# A nanobody against the loops of a DOMON-like protein

The surface this nanobody covers is made mostly of loops. On the target, a DOMON-like domain-containing protein from Sphingomonadales, a proline-rich stretch near the N-terminus lies beside a short loop near the C-terminus, with a small contribution from strand residues. All structures and binding effects described here are computed rather than measured.

Target sequence: MELIPHPAFPPRAIEEIDVEAALARGPSVLRWRVTGGSLAEMPAAPPVRTDGLWQTTCFELFVKLAGGAGYFEFNFAQSGAWAAYGLDGYRSGMAKVALDAPVIESLADGIRVSVDLGGLPAGAWQVGLSAVIEEADGTKSYWALAHGDGQPDFHAPASFALTL

Starting nanobody: DVQLVESGGGLVQAGGSLRLSCAASGFTVSSDNMYWGRQAPGKGREWVSGGDGKSGGTAYASSVKGRFTISRDNAKNTLYLQMNNLKPEDTALYYCARIVFDRSLGEFSAYWGQGTQVTVSS

Here is the predicted structure of the unmutated complex.
């Protein structure tokens, strides 16, 4: 699945971001592949739950039950740091959710993530896949399956463009 | 206070050209992410062109690529959209926007101008 850069934030040298995802209510695997350019060097950090990862290169997964108002947000960094949140509506009621620490493998061109989503509710899932990218020159770009009609917003309903 | 004022719209025959201006005050266009959007009657808003003031990078919707050019004049604090080879399908209200990132909230906000009407006759 190819991600689309938000046109107000053109990438400097990144040409393409592709995501392969095998998602289940259980063990899941994701792979973001970033083609072209050079990512800004990731500061060393412990591979634990960390807030604020979106301030630099960060790969994101959103999961929503079809017909529901609430959803889950997962952030993965090349350092191995991660976050998991539940929301009860658009950007509302954000709280940390229980998640076994994902295994994040940093690759020259992105990451591979192994994560157990067995704690998420059963049902039909609507999924958002996205990335915040900071290039070596400090240029930031915002990539998603789809964007809404305004500013970059990975929480927007339009961004949940993959139905499982 | 932030203000964005668009100008340069009007009525033009197909194949013609227009240059839109977006005069900014209360911030510096050279340092911000800005874009042009448009809305045709009875349709949703559509991205036209965007740019990063720091890197100088630009992007264009496929429907306007090769015909439209976004640029900035930092001395005049103004964003431009040069529109060439205009088509009836380009008829819309054109607006500029400034996008600001709030690092403490992790959210973007967009600030919009009032827009300038472009009408392309057959």
């Amino acid at each position: 699945m190819e991600l689309i850069p938000h046109p107000a934030f053109p990438p400097r040298a990144i040409e393409e971001i592709d995501v392969e995802a095998a998602l289940a209510r259980g063990p899941s695997v994701l792979r973001w592949r970033v083609t072209g350019g050079s990512l800004a060097e990731m500061p060393a950090a412990p591979p634990v739950r960390t807030d604020g990862l979106w301030q630099t290169t960060c790969f994101e997964l959103f999961v929503k039950l079809a017909g529901g108002a609430g959803y889950f947000e997962f952030n993965f960094a090349q350092s191995g740091a991660w976050a998991a949140y539940g929301l009860d509506g658009y950007r509302s009621g954000m709280a940390k959710v229980a998640l076994d620490a994902p295994v994040i493998e940093s690759l020259a061109d992105g990451i591979r993530v192994s994560v157990d989503l067995g704690g998420l509710p059963a049902g039909a899932w609507q999924v958002g896949l996205s990335a915040v990218i900071e290039e070596a020159d400090g240029t930031k770009s915002y990539w998603a399956l789809a964007h809404g009609d305004g500013q970059p917003d990975f929480h927007a309903p339009a961004s949940f463009a993959l139905t499982l | 206070d932030v203000q964005l004022v668009e100008s340069g719209g009007g009525l033009v025959q197909a194949g013609g050209s227009l240059r839109l201006s977006c005069a900014a005050s209360g911030f510096t266009v050279s340092s911000d992410n800005m874009y042009w959007g448009r809305q045709a009657p009875g349709k949703g808003r559509e991205w036209v062109s965007g740019g990063d003031g720091k890197s100088g990078g630009t992007a264009y919707a496929s429907s306007v690529k090769g015909r439209f050019t976004i640029s900035r004049d930092n001395a005049k604090n103004t964003l431009y959209l040069q529109m060439n080879n205009l088509k009836p399908e380009d008829t819309a209200l054109y607006y500029c926007a400034r996008i600001v990132f709030d690092r403490s909230l992790g959210e973007f906000s967009a600030y919009w101008g009032q827009g300038t009407q472009v009408t392309v006759s057959s």

Numbering is sequential along each chain and follows no antibody scheme. Each candidate carries one replacement in the nanobody and is ranked against the parent sequence, the best design up to that point.

## 1. N33F

In CDR1, N33 hydrogen-bonds to the backbone of target A8 and rests against target F9. With phenylalanine here, the candidate scores below the parent sequence and is set aside. No reliable pose emerges, so crowding by the ring is only a possible explanation.

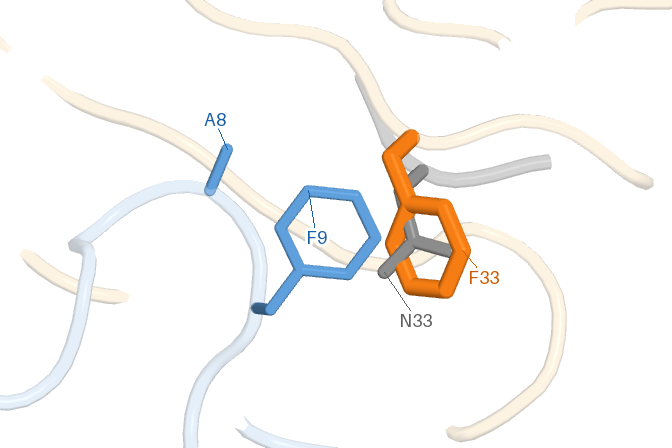
N33F beside target A8 and F9, with the old side chain gray, the new one orange and target residues blue. Here and below, any dashes link polar atoms that lie close in one sampled model; only those that persist from model to model count as bonds in the text.

## 2. G57L

G57, in CDR2, only grazes target P10. Leucine makes the modelled interaction much stronger, and this candidate becomes the parent sequence. L57 lies against target P10 and R12, probably burying nonpolar surface on the proline ring and the arginine's aliphatic stem.

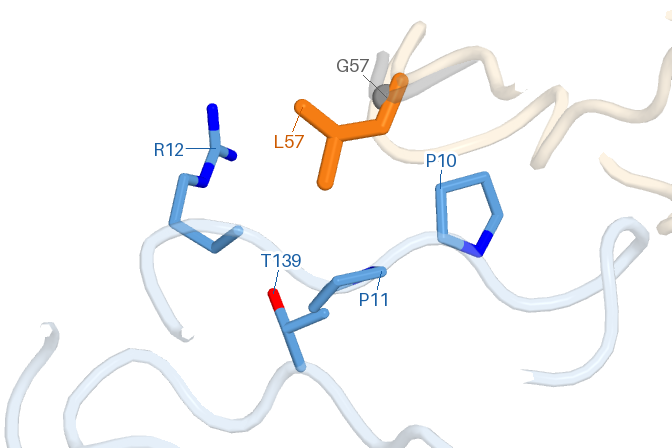
G57L with target P10, P11, R12 and T139.

## 3. S109L

The CDR3 residue S109 has marginal contact with target Q151. Its replacement by leucine scores about level with the parent sequence and is not kept. Leucine engages Q151 no more than serine does, suggesting that the added bulk finds little to cover.

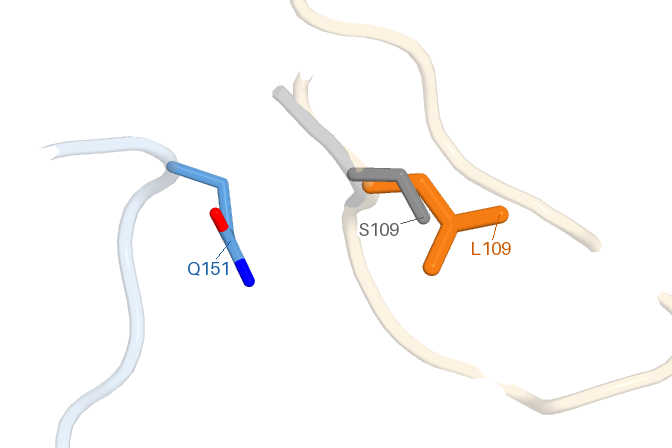
S109L next to target Q151.

## 4. N33A

Alanine removes the amide of N33, which in the current parent contacts target A8 and F9 and hydrogen-bonds to the A8 backbone. The modelled interaction is essentially unchanged, and asparagine stays. A33 still touches both residues, while a backbone-to-backbone hydrogen bond appears between binder D52 and target A8, perhaps offsetting the lost one.

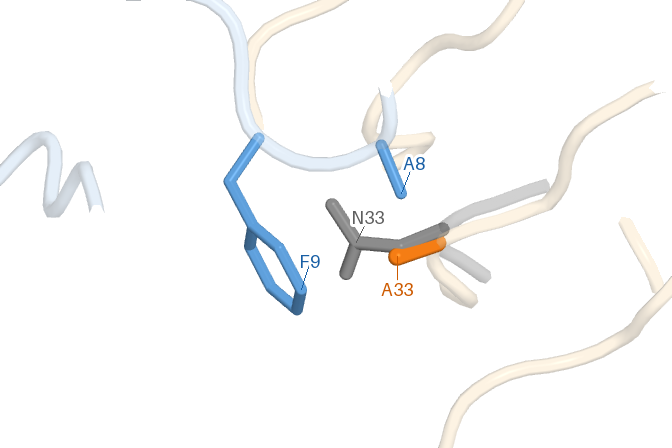
N33A with target A8 and F9.

## 5. S55T

S55 of CDR2 sits just within reach of target R12. The threonine candidate scores above the parent sequence and takes its place. T55 brushes target T139 as well as R12, but such light contacts do not clearly explain the gain.

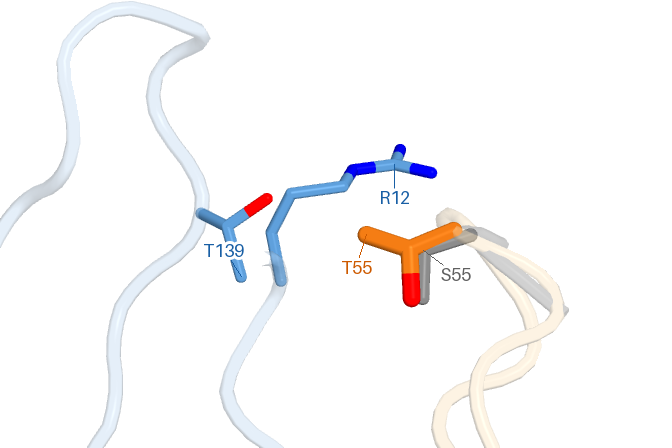
S55T near target R12 and T139.

## 6. G51I

Isoleucine replaces G51, a CDR2 residue that skims target P7, A8 and P10. The candidate scores much the same, so glycine is retained. I51 remains at the fringe of P7 and A8, and a new salt bridge between binder R45 and target D149 brings no evident net benefit.

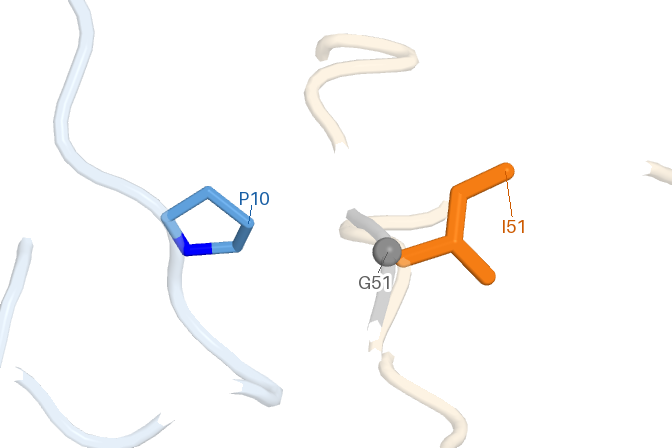
G51I with target P10.

## 7. F108N

The ring of F108, in CDR3, nestles among target F9, Y142, Q151 and P152. With asparagine in its place, the modelled interaction gets much weaker, and the parent sequence stands. The variant cannot be placed with confidence. A small polar amide probably cannot substitute for a ring that spans both loops and a strand.

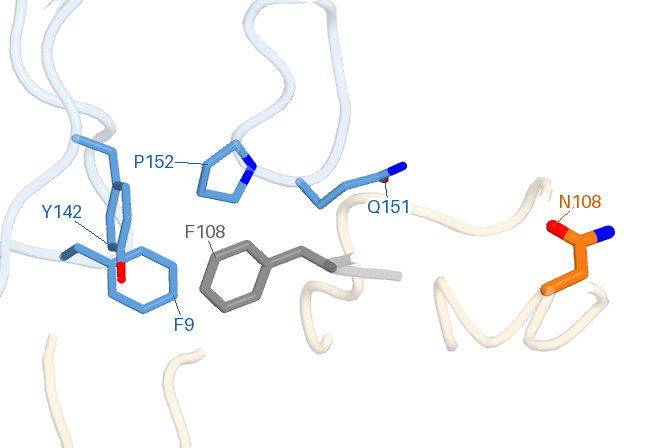
F108N laid onto the parent's pose, with target F9, Y142, Q151 and P152.

## 8. A59F

A59 in CDR2 sets its methyl group against target P7 and P10. Phenylalanine here scores below the parent sequence and is dropped. The ring adds contact with target A8, but binder I99 loses target P152, hinting that the bulky group shifts the fit elsewhere.

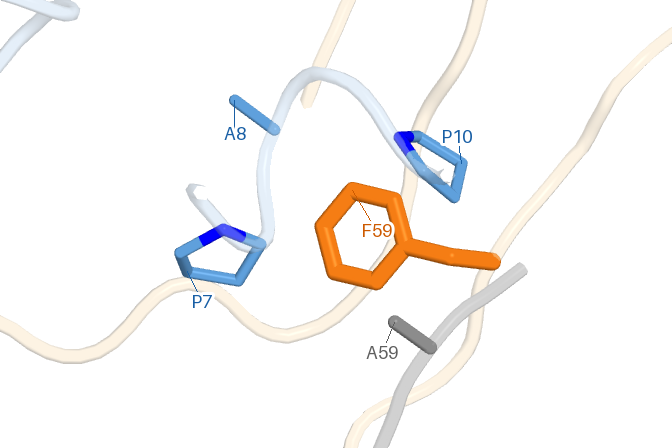
A59F with target P7, A8 and P10.

## 9. A59I

The same alanine, against target P7 and P10, now becomes isoleucine. The modelled interaction gets stronger, and the replacement is carried forward. I59 keeps both prolines and reaches target P5. Elsewhere, binder Y35 trades target A8 for P7, binder I99 trades target P152 for G150, and binder F101 leaves target W54.

Since I99 loses P152 with either replacement at position 59, that loss alone cannot explain the phenylalanine result. More likely, a branched aliphatic group fits these prolines better than a broad, flat ring.

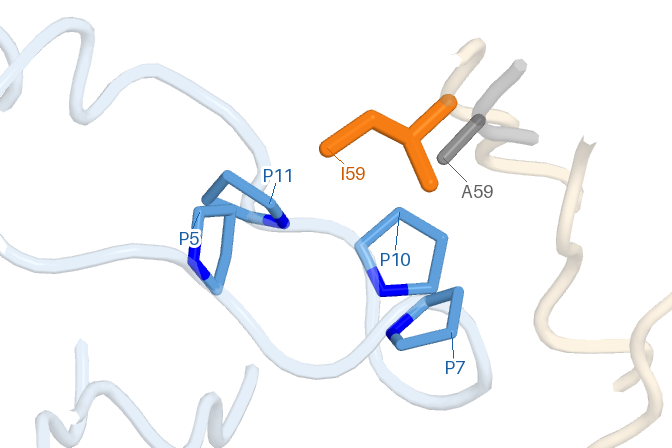
A59I with target P5, P7, P10 and P11.

## 10. L57A

L57, which covers target P10 and R12, is shortened to alanine. This candidate scores below the parent sequence, so leucine remains. A57 holds P10 but loses R12, and a new backbone hydrogen bond between binder T55 and target R12 apparently fails to compensate.

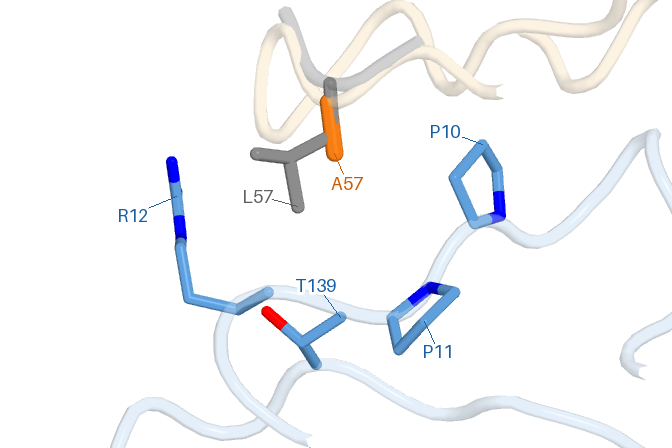
L57A with target P10, P11, R12 and T139.

## 11. Y35K

In the parent sequence, Y35 of CDR1 contacts target H6, P7 and G150 and hydrogen-bonds to the G150 backbone. Lysine makes the modelled interaction weaker and is not adopted. K35 bonds to the backbone of target D149 and binder R45 forms a salt bridge with that residue, while binder I99 loses target G150. The new polar contacts seem a poor exchange for a ring touching both loops.

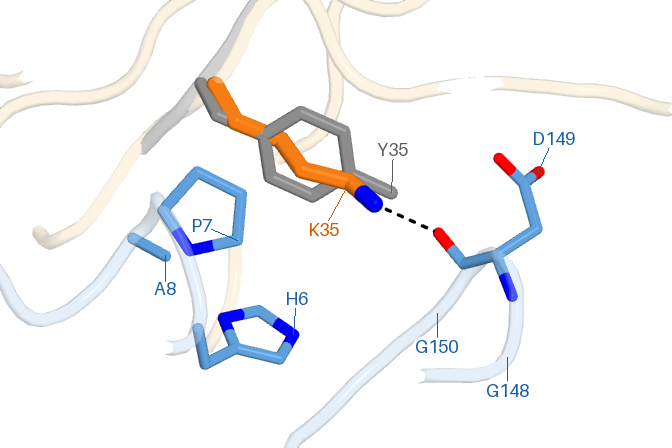
Y35K with target H6, P7, A8, G148, D149 and G150.

## 12. I99S

I99 of CDR3 lies across target A8, F9, G150 and Q151. The serine candidate scores far below the parent sequence and goes no further. It yields no trustworthy pose, but the small hydroxyl side chain plausibly leaves a gap where isoleucine joins the two loops.

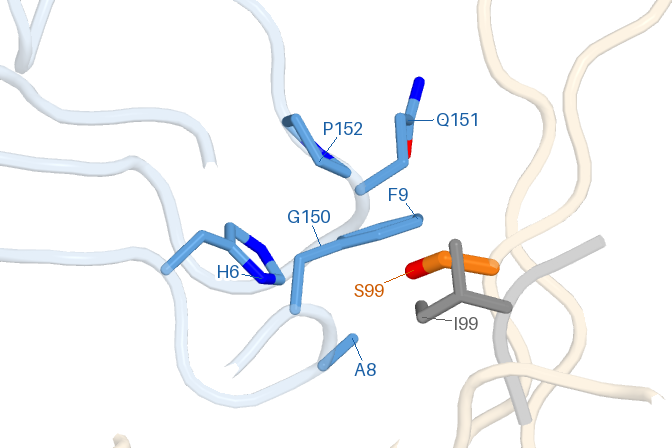
I99S with target H6, A8, F9, G150, Q151 and P152.

## 13. G50N

G50, in CDR2, makes only glancing contact with target P7 and P10. When it becomes asparagine, the modelled interaction gets much weaker, and glycine is kept. No dependable pose is found. There may be too little room for the side chain, or the backbone may need glycine's flexibility.

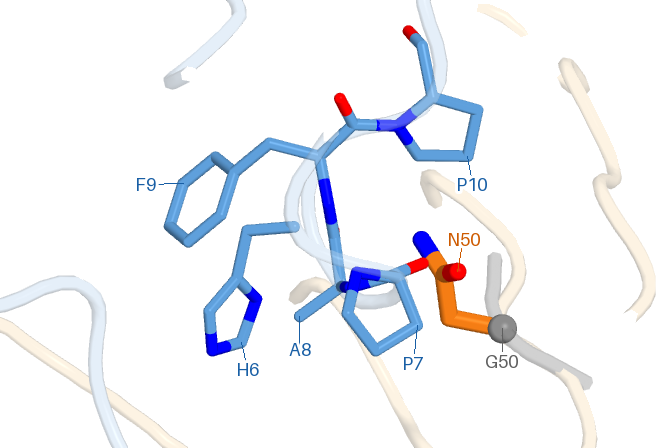
G50N laid onto the parent's pose, with target H6 through P10.

## 14. G50Y

Tyrosine replaces the same glycine at the edge of target P7 and P10. This candidate also scores far below the parent sequence and is discarded. Its placement is again uncertain. Similar results from an amide and an aromatic ring point to a limit of space or backbone geometry more than of polarity.

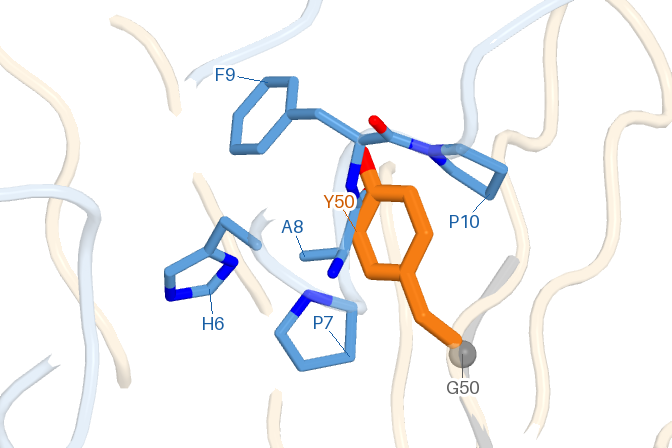
G50Y laid onto the parent's pose, with target H6 through P10.

## 15. D52Y

D52 of CDR2 lightly touches target A8 and P10. Tyrosine here leaves the modelled interaction much weaker, so aspartate stays. Y52 hydrogen-bonds to the A8 backbone, and binder W47 gains target H6 and G150. However, binder Y35 loses target H6 and P7, and binder I59 loses target P5. The large ring appears to rearrange the interface at a cost the new contacts do not repay.

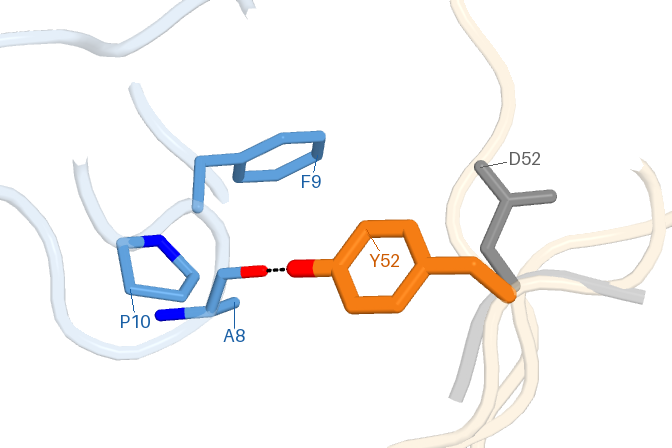
D52Y with target A8, F9 and P10, the parent nanobody laid onto the variant's pose.

## 16. L57G

Glycine removes the L57 side chain from target P10 and R12. The candidate scores below the parent sequence, which is retained. G57 scarcely reaches P10, although binder F101 regains target W54. Together with the alanine result, this suggests that position 57 needs enough length to cover R12.

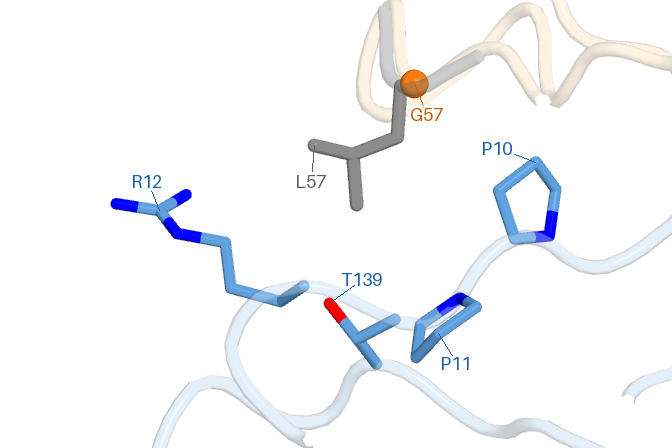
L57G with target P10, P11, R12 and T139.

## What the target wants from a binder

The highest-ranked design is candidate 9, which combines S55T, G57L and A59I. It scores far above the starting nanobody, and its interface is predicted with confidence.

Final nanobody: DVQLVESGGGLVQAGGSLRLSCAASGFTVSSDNMYWGRQAPGKGREWVSGGDGKTGLTIYASSVKGRFTISRDNAKNTLYLQMNNLKPEDTALYYCARIVFDRSLGEFSAYWGQGTQVTVSS

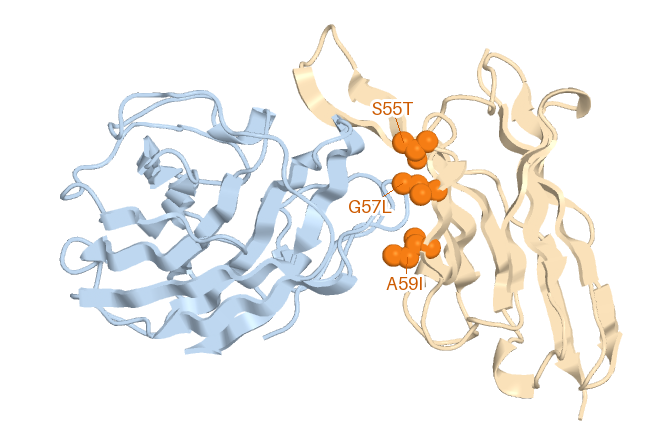
The whole final complex, with the target pale blue, the nanobody pale orange and the side chains from S55T, G57L and A59I as orange spheres.

The predictions favor hydrophobic and aromatic side chains that bridge the target's two loops. Binder Y35, I99 and F108 each do so, with Y35 adding a hydrogen bond to the backbone of target G150. Along the proline-rich stretch, they favor branched aliphatic groups: binder I59 against target P5, P7 and P10, and binder L57 against target P10 and R12. Threonine is preferred to serine at binder position 55, for reasons that remain unclear.

Alanine at binder position 33, isoleucine at 51 and leucine at 109 are tolerated without predicted gain. The framework residues R45, W47 and W112 also contact the target, but their importance is untested.

The predictions argue for keeping glycine at binder position 50, and against the aromatic rings tried at 33, 52 and 59, a shorter side chain at 57, and the polar or charged replacements tried at 35, 99 and 108. On this surface, a close nonpolar fit appears to count for more than an added hydrogen bond or salt bridge.